# Point mutations in a nanobody designed against an ABM domain-containing protein

Target, an ABM domain-containing protein: MESARLDVLSGREEDFLAAFTEARPLIAVQPGFRSLELRRCLDEGRGSRFLLQVEWETLADHTEGFRRSAEYERWRTLLHPYYSPFPEVEHYGEPVLTA

Starting nanobody, numbered sequentially along the chain: QVQLVESGGGLVRPGGSLRLSCAASGSISSFFFMGWYRQAPGKQRELVARIFSPGLINYADSVKGRFTISRDNAKNAVYLQMNSLKPEDTAVYYCNALENTPDEYEYWGQGTQVTVSS

Predicted complex (target, then binder):
């Protein structure tokens, strides 16, 4: 699972969400793509922060496949202008515990 | 390794101008974006201006119309022309760049002080 905290420029959140909607097909067509969730932070004063979680069949489908695709070039052109700072991306394995 | 080196900071009176420069040194690839952040004492670092390789530019609302960012791709350099400076622009200005590779390495300069005071 790919996970990234996205800090969007203040006042640009609606524009970001529209851009994300336009960009969604670019990632959804990728080999190994399974699902994507974008969640907005509920904490007071952090309404410009989002959590992106993407499920991939393998780590390499994201880091080698998508990241090197022509679709990724369009994806980052559409979305990166909204981020400040540029997000750190982390990857997580299968759940070690569930409840 | 890539290093970002800023220059052009200094002391200026309100209404004055400064031009910041930042050049990349070392083993050079292209950058997806280059730009400037600033940090005033006691405040969080904020984006000032950023220019992307396709030509898109971000400006902070507080600097629109006063600051102009430009880049020289042949030199991997970025410039910030700062006009009509105000005391509120006083900060350390940091050059920032994202390498145009799948690893997306992000680089920061050491910063240059800009002080706007009468």
């Amino acid at each position: 699972m790919e996970s990234a905290r996205l800090d969007v420029l203040s006042g640009r959140e609606e524009d970001f969400l529209a851009a994300f909607t336009e960009a969604r097909p670019l990632i959804a067509v990728q080999p190994g793509f399974r699902s994507l969730e974008l969640r907005r932070c509920l904490d007071e004063g952090r309404g410009s922060r989002f959590l992106l979680q993407v499920e991939w069949e393998t780590l390499a489908d994201h880091t080698e496949g998508f990241r090197r695709s022509a679709e990724y070039e369009r994806w980052r052109t559409l979305l990166h202008p909204y981020y400040s700072p540029f997000p750190e991306v982390e990857h997580y394995g299968e759940p070690v515990l569930t409840a | 390794q890539v290093q970002l080196v800023e220059s052009g900071g200094g002391l200026v009176r309100p209404g004055g101008s400064l031009r910041l420069s930042c050049a990349a040194s070392g083993s050079i690839s292209s950058f997806f974006f280059m730009g400037w952040y600033r940090q005033a004492p006691g405040k969080q670092r904020e984006l000032v201006a950023r220019i992307f390789s396709p030509g898109l530019i971000n400006y902070a609302d507080s600097v629109k119309g006063r600051f102009t960012i430009s880049r020289d791709n042949a030199k991997n350099a970025v410039y910030l022309q700062m006009n009509s400076l105000k005391p509120e622009d006083t900060a350390v200005y940091y050059c920032n760049a994202l390498e145009n590779t799948p690893d997306e390495y992000e680089y920061w300069g050491q910063g240059t002080q800009v002080t706007v005071s009468s």

All structures and binding effects below were computed, and only experiments could confirm them.

## F33L

The starting design was the first reference. It had no reliable modelled pose, so its CDR1 residue Phe33 had no assignable contacts. Replacing this residue with leucine worsened predicted binding. The variant also lacked a reliable pose, leaving no structural explanation.

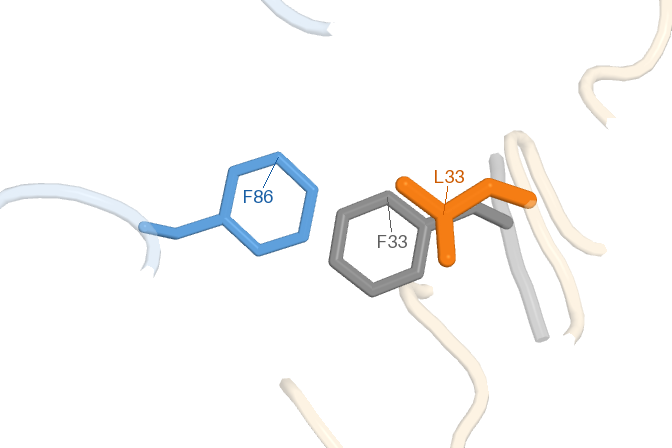
F33L near target Phe86, with the old side chain in gray, the new one in orange and target residues in blue. The close-ups each come from a single predicted structure, whose polar contacts are dashed; the text follows the consensus of the predictions, so the two can differ.

## F32V

The binder's neighboring CDR1 residue, Phe32, likewise had no known contacts. The F32V variant was predicted to be less able to bind the target. Valine is much smaller than phenylalanine, but with the pose still uncertain, the loss could not be traced to a contact.

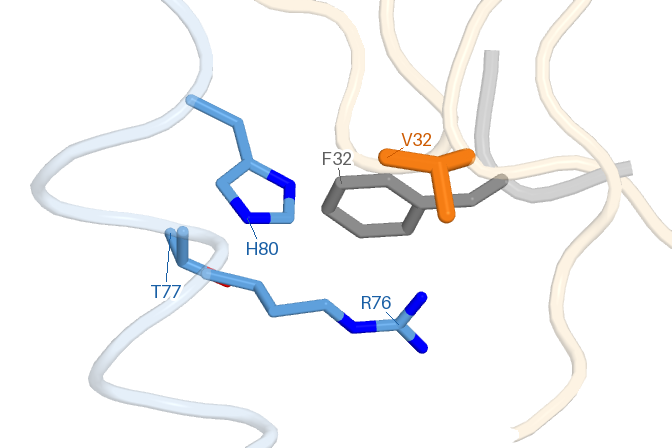
F32V with target Arg76, Thr77 and His80.

## F32M

Binder Phe32 was next changed to methionine, which is hydrophobic but flexible. Predicted affinity decreased relative to the reference, and the pose remained unresolved. Together with F32V, this suggested that hydrophobicity alone did not replace the ring.

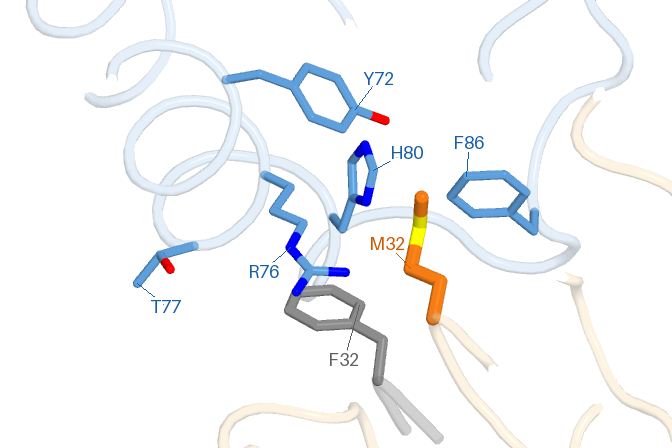
F32M with target Tyr72, Arg76, Thr77, His80 and Phe86.

## E106Q

This mutation replaced Glu106 in CDR3, also without assignable contacts, with its neutral counterpart. Under E106Q, predicted binding was better, and the variant became the reference. A credible pose emerged, with Gln106 packing against target Phe86 and hydrogen bonding to its backbone. A neutral amide is probably easier to bury beside an aromatic ring than a carboxylate, and it can donate hydrogen bonds as well as accept them.

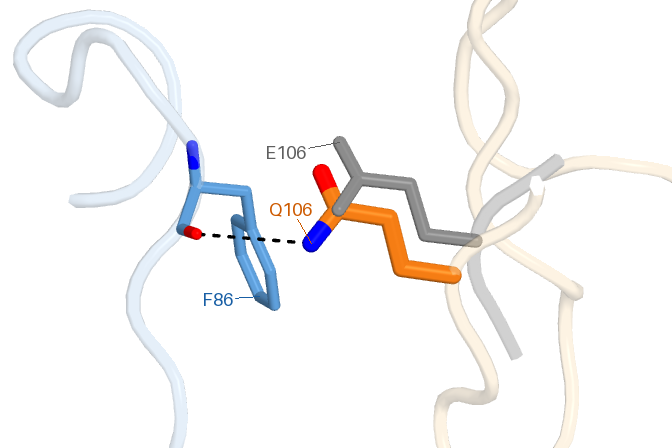
E106Q beside target Phe86.

## Q106M

Binder Gln106 contacted both the ring and the backbone of target Phe86. Substituting methionine greatly worsened predicted binding, and the complex could no longer be modelled with confidence. Methionine has similar reach but no amide, so the site appeared to need some polarity.

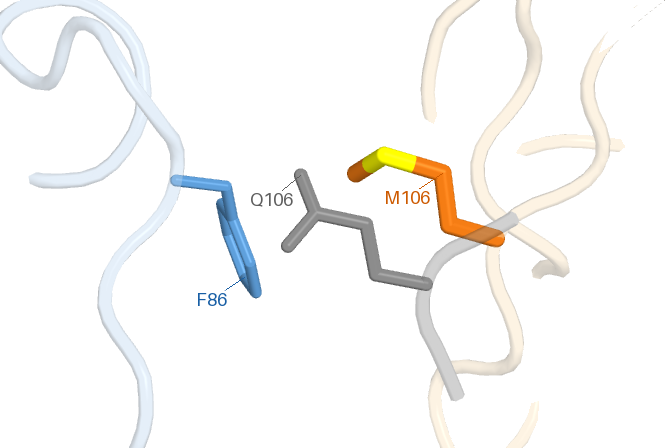
Q106M beside target Phe86.

## Q106T

The same glutamine, hydrogen bonded to the backbone of target Phe86, was shortened to threonine. The Q106T variant was predicted to be about as able to bind as the reference, which kept Gln106. Thr106 packed against Phe86 without the hydrogen bond, and binder Glu104 gained contact with that ring. The bond therefore seemed dispensable when the side chain stayed neutral and polar, perhaps because the added packing compensated.

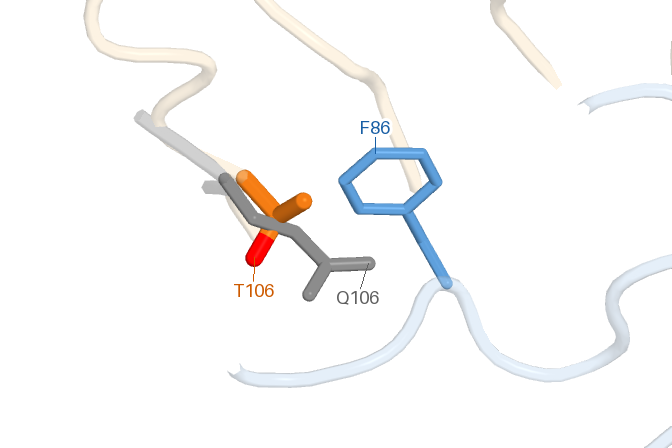
Q106T beside target Phe86.

## F52Y

Phe52 in CDR2 rested against target His80 and Pro81. With tyrosine in its place, predicted affinity fell far below that of the reference, and no dependable pose remained. The added hydroxyl may have crowded this surface or been buried without a partner.

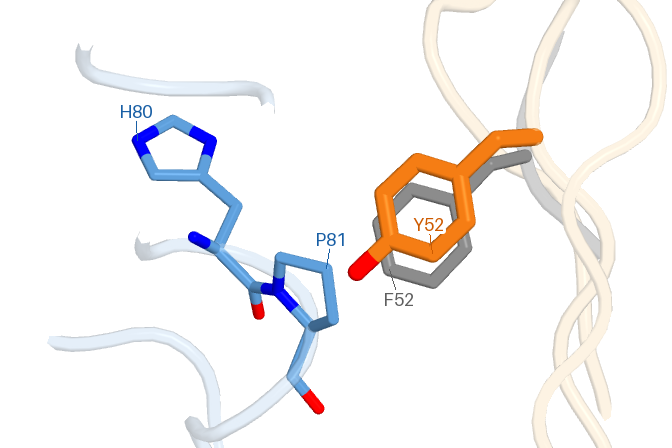
F52Y with target His80 and Pro81.

## L98V

Leu98 in CDR3 packed against target Phe86. Under L98V, predicted binding was better, and L98V/E106Q became the reference. Val98 kept the contact, while binder Glu104 gained packing against Phe86 and framework Leu47 against target Ser84. Gln106 still touched Phe86 but without its hydrogen bond. The shorter side chain may have let the surfaces settle closer together.

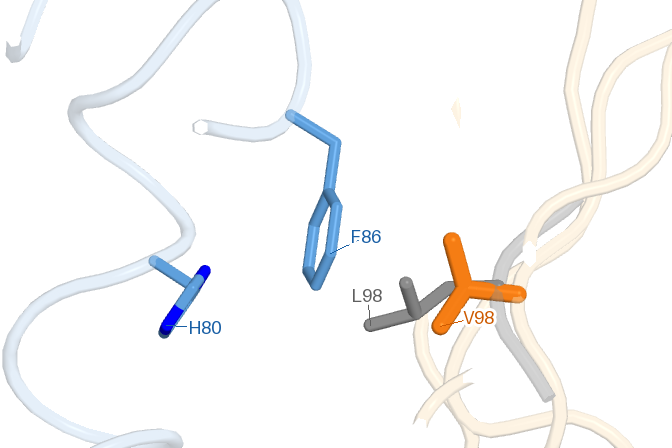
L98V with target His80 and Phe86.

## Q106V

In this reference, binder Gln106 made only a packing contact with target Phe86. Changing it to valine sharply worsened predicted binding and left the pose uncertain. Valine resembles the tolerated threonine in shape but lacks its hydroxyl. This again pointed to polarity, although the two were tested on different references.

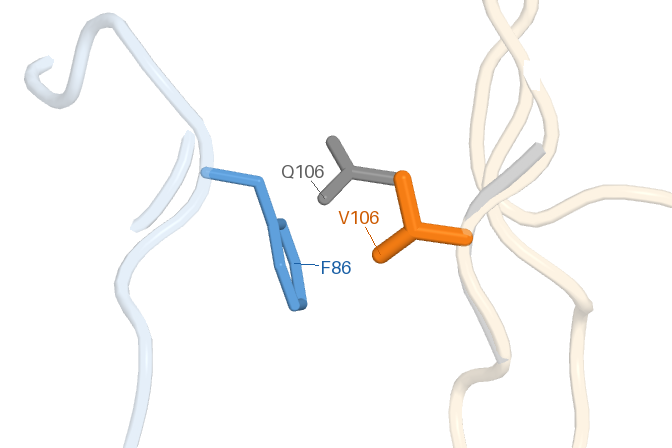
Q106V beside target Phe86.

## F32A

Binder Phe32 lay against Arg76 and His80 on a target helix. The F32A variant was predicted to be less able to bind. Ala32 only grazed Arg76, and although binder Gln106 regained its hydrogen bond to Phe86, other contacts disappeared. Binder Tyr37 lost its hydrogen bond to target Ser84, Leu47 its packing on that serine, and Glu104 its salt bridge with target Arg76. The ring thus appeared to steady the wider interface.

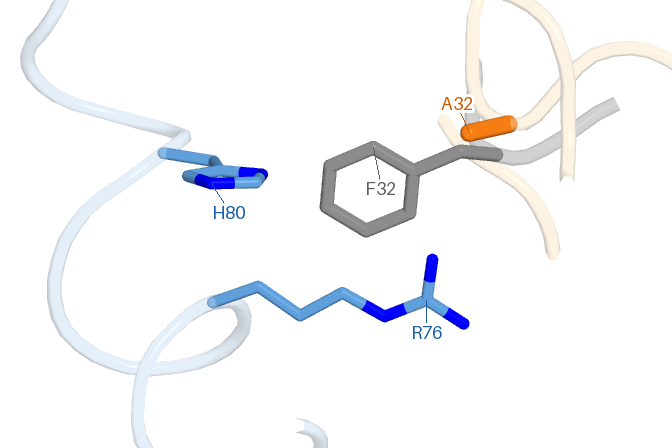
F32A with target Arg76 and His80.

## F32M on L98V/E106Q

Methionine was tested again at binder position 32, now replacing a phenylalanine with defined packing on target Arg76 and His80. Predicted affinity dropped steeply relative to the reference, and the pose became unreliable. A flexible chain probably could not reproduce the flat face that a ring offers to arginine and histidine.

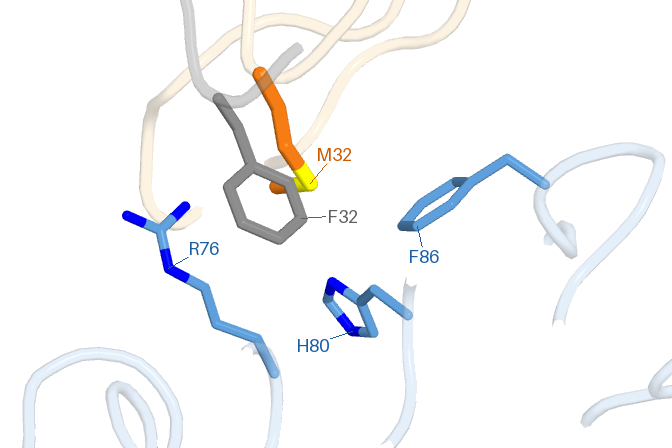
F32M with target Arg76, His80 and Phe86.

## E104L

Glu104 in CDR3 formed salt bridges with target Arg67 and Arg76, hydrogen bonded to Tyr72, and packed against Tyr72 and Phe86. Under E104L, predicted binding was far worse, and no credible pose was found. Leucine can pack against rings but cannot pair with the arginines or the tyrosine hydroxyl, which likely explained the loss.

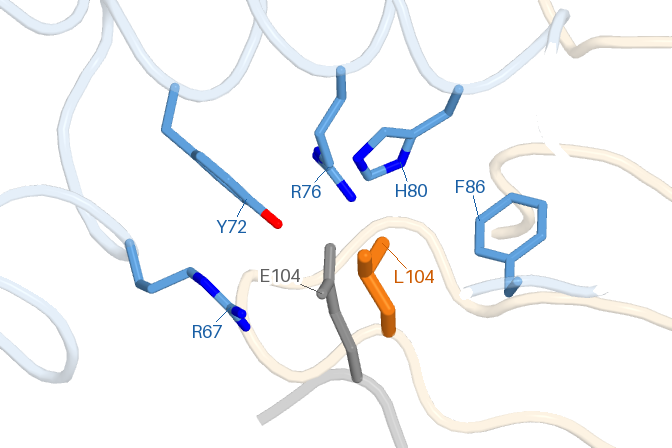
E104L with target Arg67, Tyr72, Arg76, His80 and Phe86.

## N58D

Asn58 in CDR2 made only marginal contact with target Pro81. Exchanging it for aspartate greatly worsened predicted binding and left the binder without a reliable placement. So light a contact did not explain the result, though the new negative charge may have been unfavorable.

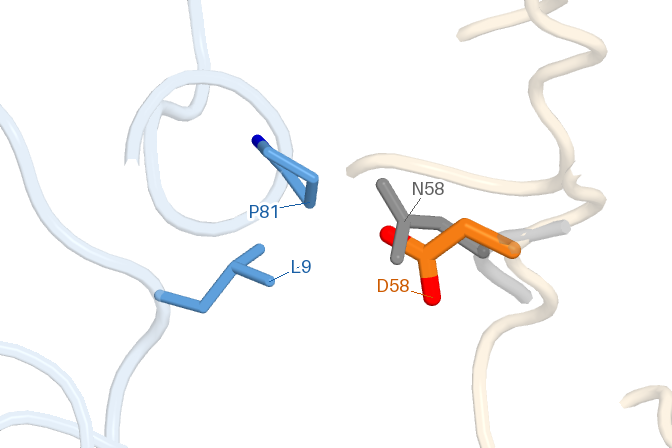
N58D with target Leu9 and Pro81.

## F32W

Binder Phe32, packed on target Arg76 and His80, was enlarged to tryptophan. The F32W variant was predicted to be far better able to bind, and F32W/L98V/E106Q became the reference. Trp32 packed against Arg76 and Thr77 and hydrogen bonded to His80, while binder Gln106 recovered its bond to the Phe86 backbone. Packing was lost between binder Leu47 and target Ser84, and between binder Pro102 and target Arg67. The indole's broader face and ring NH probably outweighed these losses.

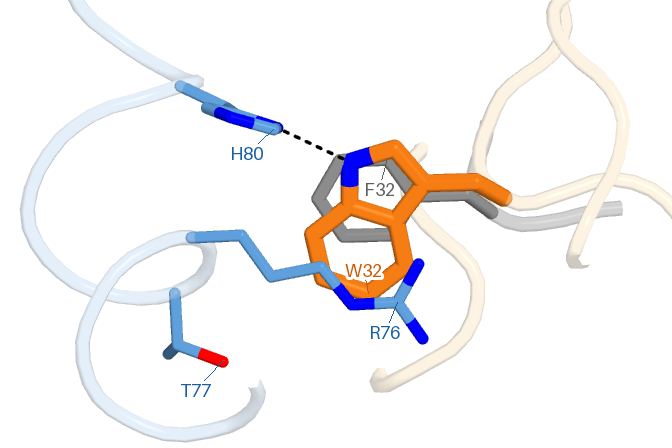
F32W with target Arg76, Thr77 and His80.

## W32L

Binder Trp32, which spanned target Arg76, Thr77 and His80, was replaced by leucine. Predicted affinity decreased greatly relative to the reference, and the pose was no longer well defined. Like valine, methionine and alanine, leucine lacks a ring, consistent with a need for an aromatic side chain here.

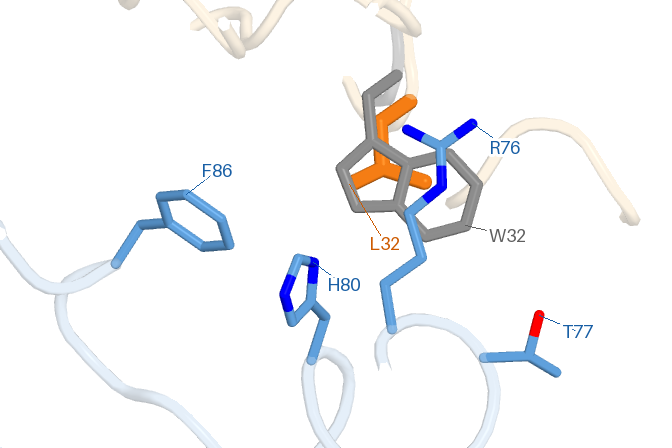
W32L with target Arg76, Thr77, His80 and Phe86.

## F33I

Binder Phe33 packed against target Phe86. Under F33I, predicted binding was worse. Ile33 still reached Phe86, but binder Tyr37 lost its hydrogen bond to target Ser84. The branched side chain may have seated the target loop less well than the ring did.

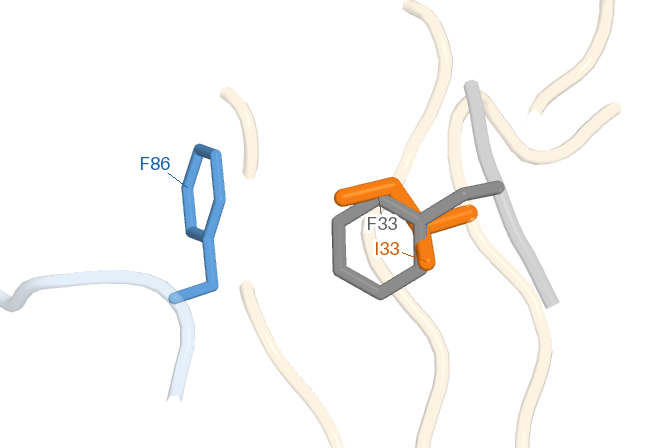
F33I beside target Phe86.

## F33V

The same binder phenylalanine, in contact with target Phe86, was reduced to valine. This mutation greatly worsened predicted binding. Val33 still touched Phe86, and binder Phe52 gained contact with it. However, binder Tyr37 lost both its bond to target Ser84 and its packing on Pro85, and binder Glu104 no longer packed on Phe86. Leucine, isoleucine and valine had all fallen short, suggesting that the bulk and shape of phenylalanine kept this loop in register.

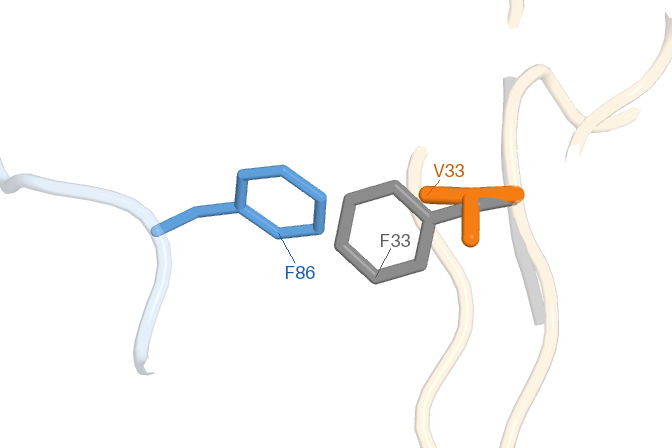
F33V beside target Phe86.

## Q106W

Binder Gln106, packed against target Phe86 and bonded to its backbone, was changed to tryptophan. The Q106W variant was predicted to be far less able to bind and had no trustworthy pose. The indole was probably too bulky and hydrophobic for a site that had favored glutamine and threonine.

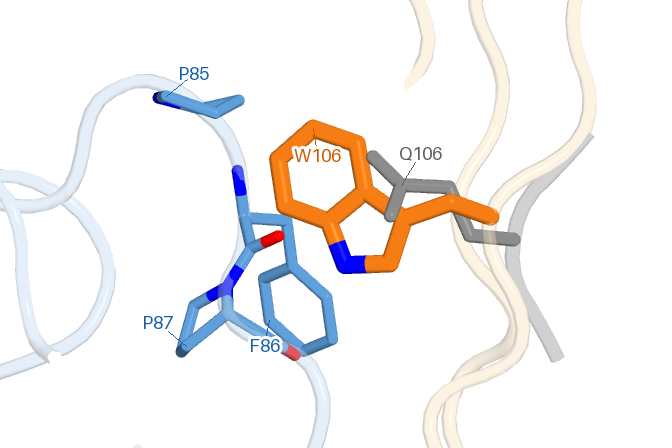
Q106W, laid onto the reference pose, with target Pro85, Phe86 and Pro87.

## Final design

The best design was F32W/L98V/E106Q. It was predicted to bind far better than the starting nanobody, and its interface was modelled with confidence.

Final sequence: QVQLVESGGGLVRPGGSLRLSCAASGSISSFWFMGWYRQAPGKQRELVARIFSPGLINYADSVKGRFTISRDNAKNAVYLQMNSLKPEDTAVYYCNAVENTPDEYQYWGQGTQVTVSS

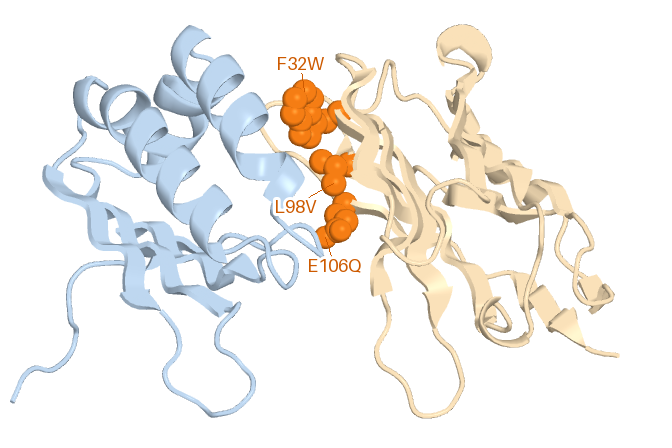
The final complex, with the target in pale blue, the binder in pale orange and the mutated side chains as orange spheres.

## What the target wants from a binder

On the target's helical surface, the predictions favored a large aromatic at binder position 32, preferably tryptophan, against Arg76, Thr77 and His80. They also favored glutamate at 104 to engage Arg67, Arg76 and Tyr72, and phenylalanine at 52 against His80 and Pro81. Around target Phe86, they favored phenylalanine at 33, a compact valine at 98 and a neutral polar residue, glutamine or threonine, at 106.

Other binder residues contributed in the model but were never varied. Tyr37 engaged target Ser84 and Pro85, Arg50 bonded to the backbone of Pro81 and Tyr83, and Leu56 packed on Pro81. Asn100 bonded to Arg76, and Pro102 contacted Arg67 and Arg68. Binder Lys64 lay near target Arg12, a possible repulsion that went untested.

The predictions argued against non-aromatic residues at 32 or 33, tyrosine at 52, aspartate at 58, loss of the carboxylate at 104, and acidic or hydrophobic residues at 106.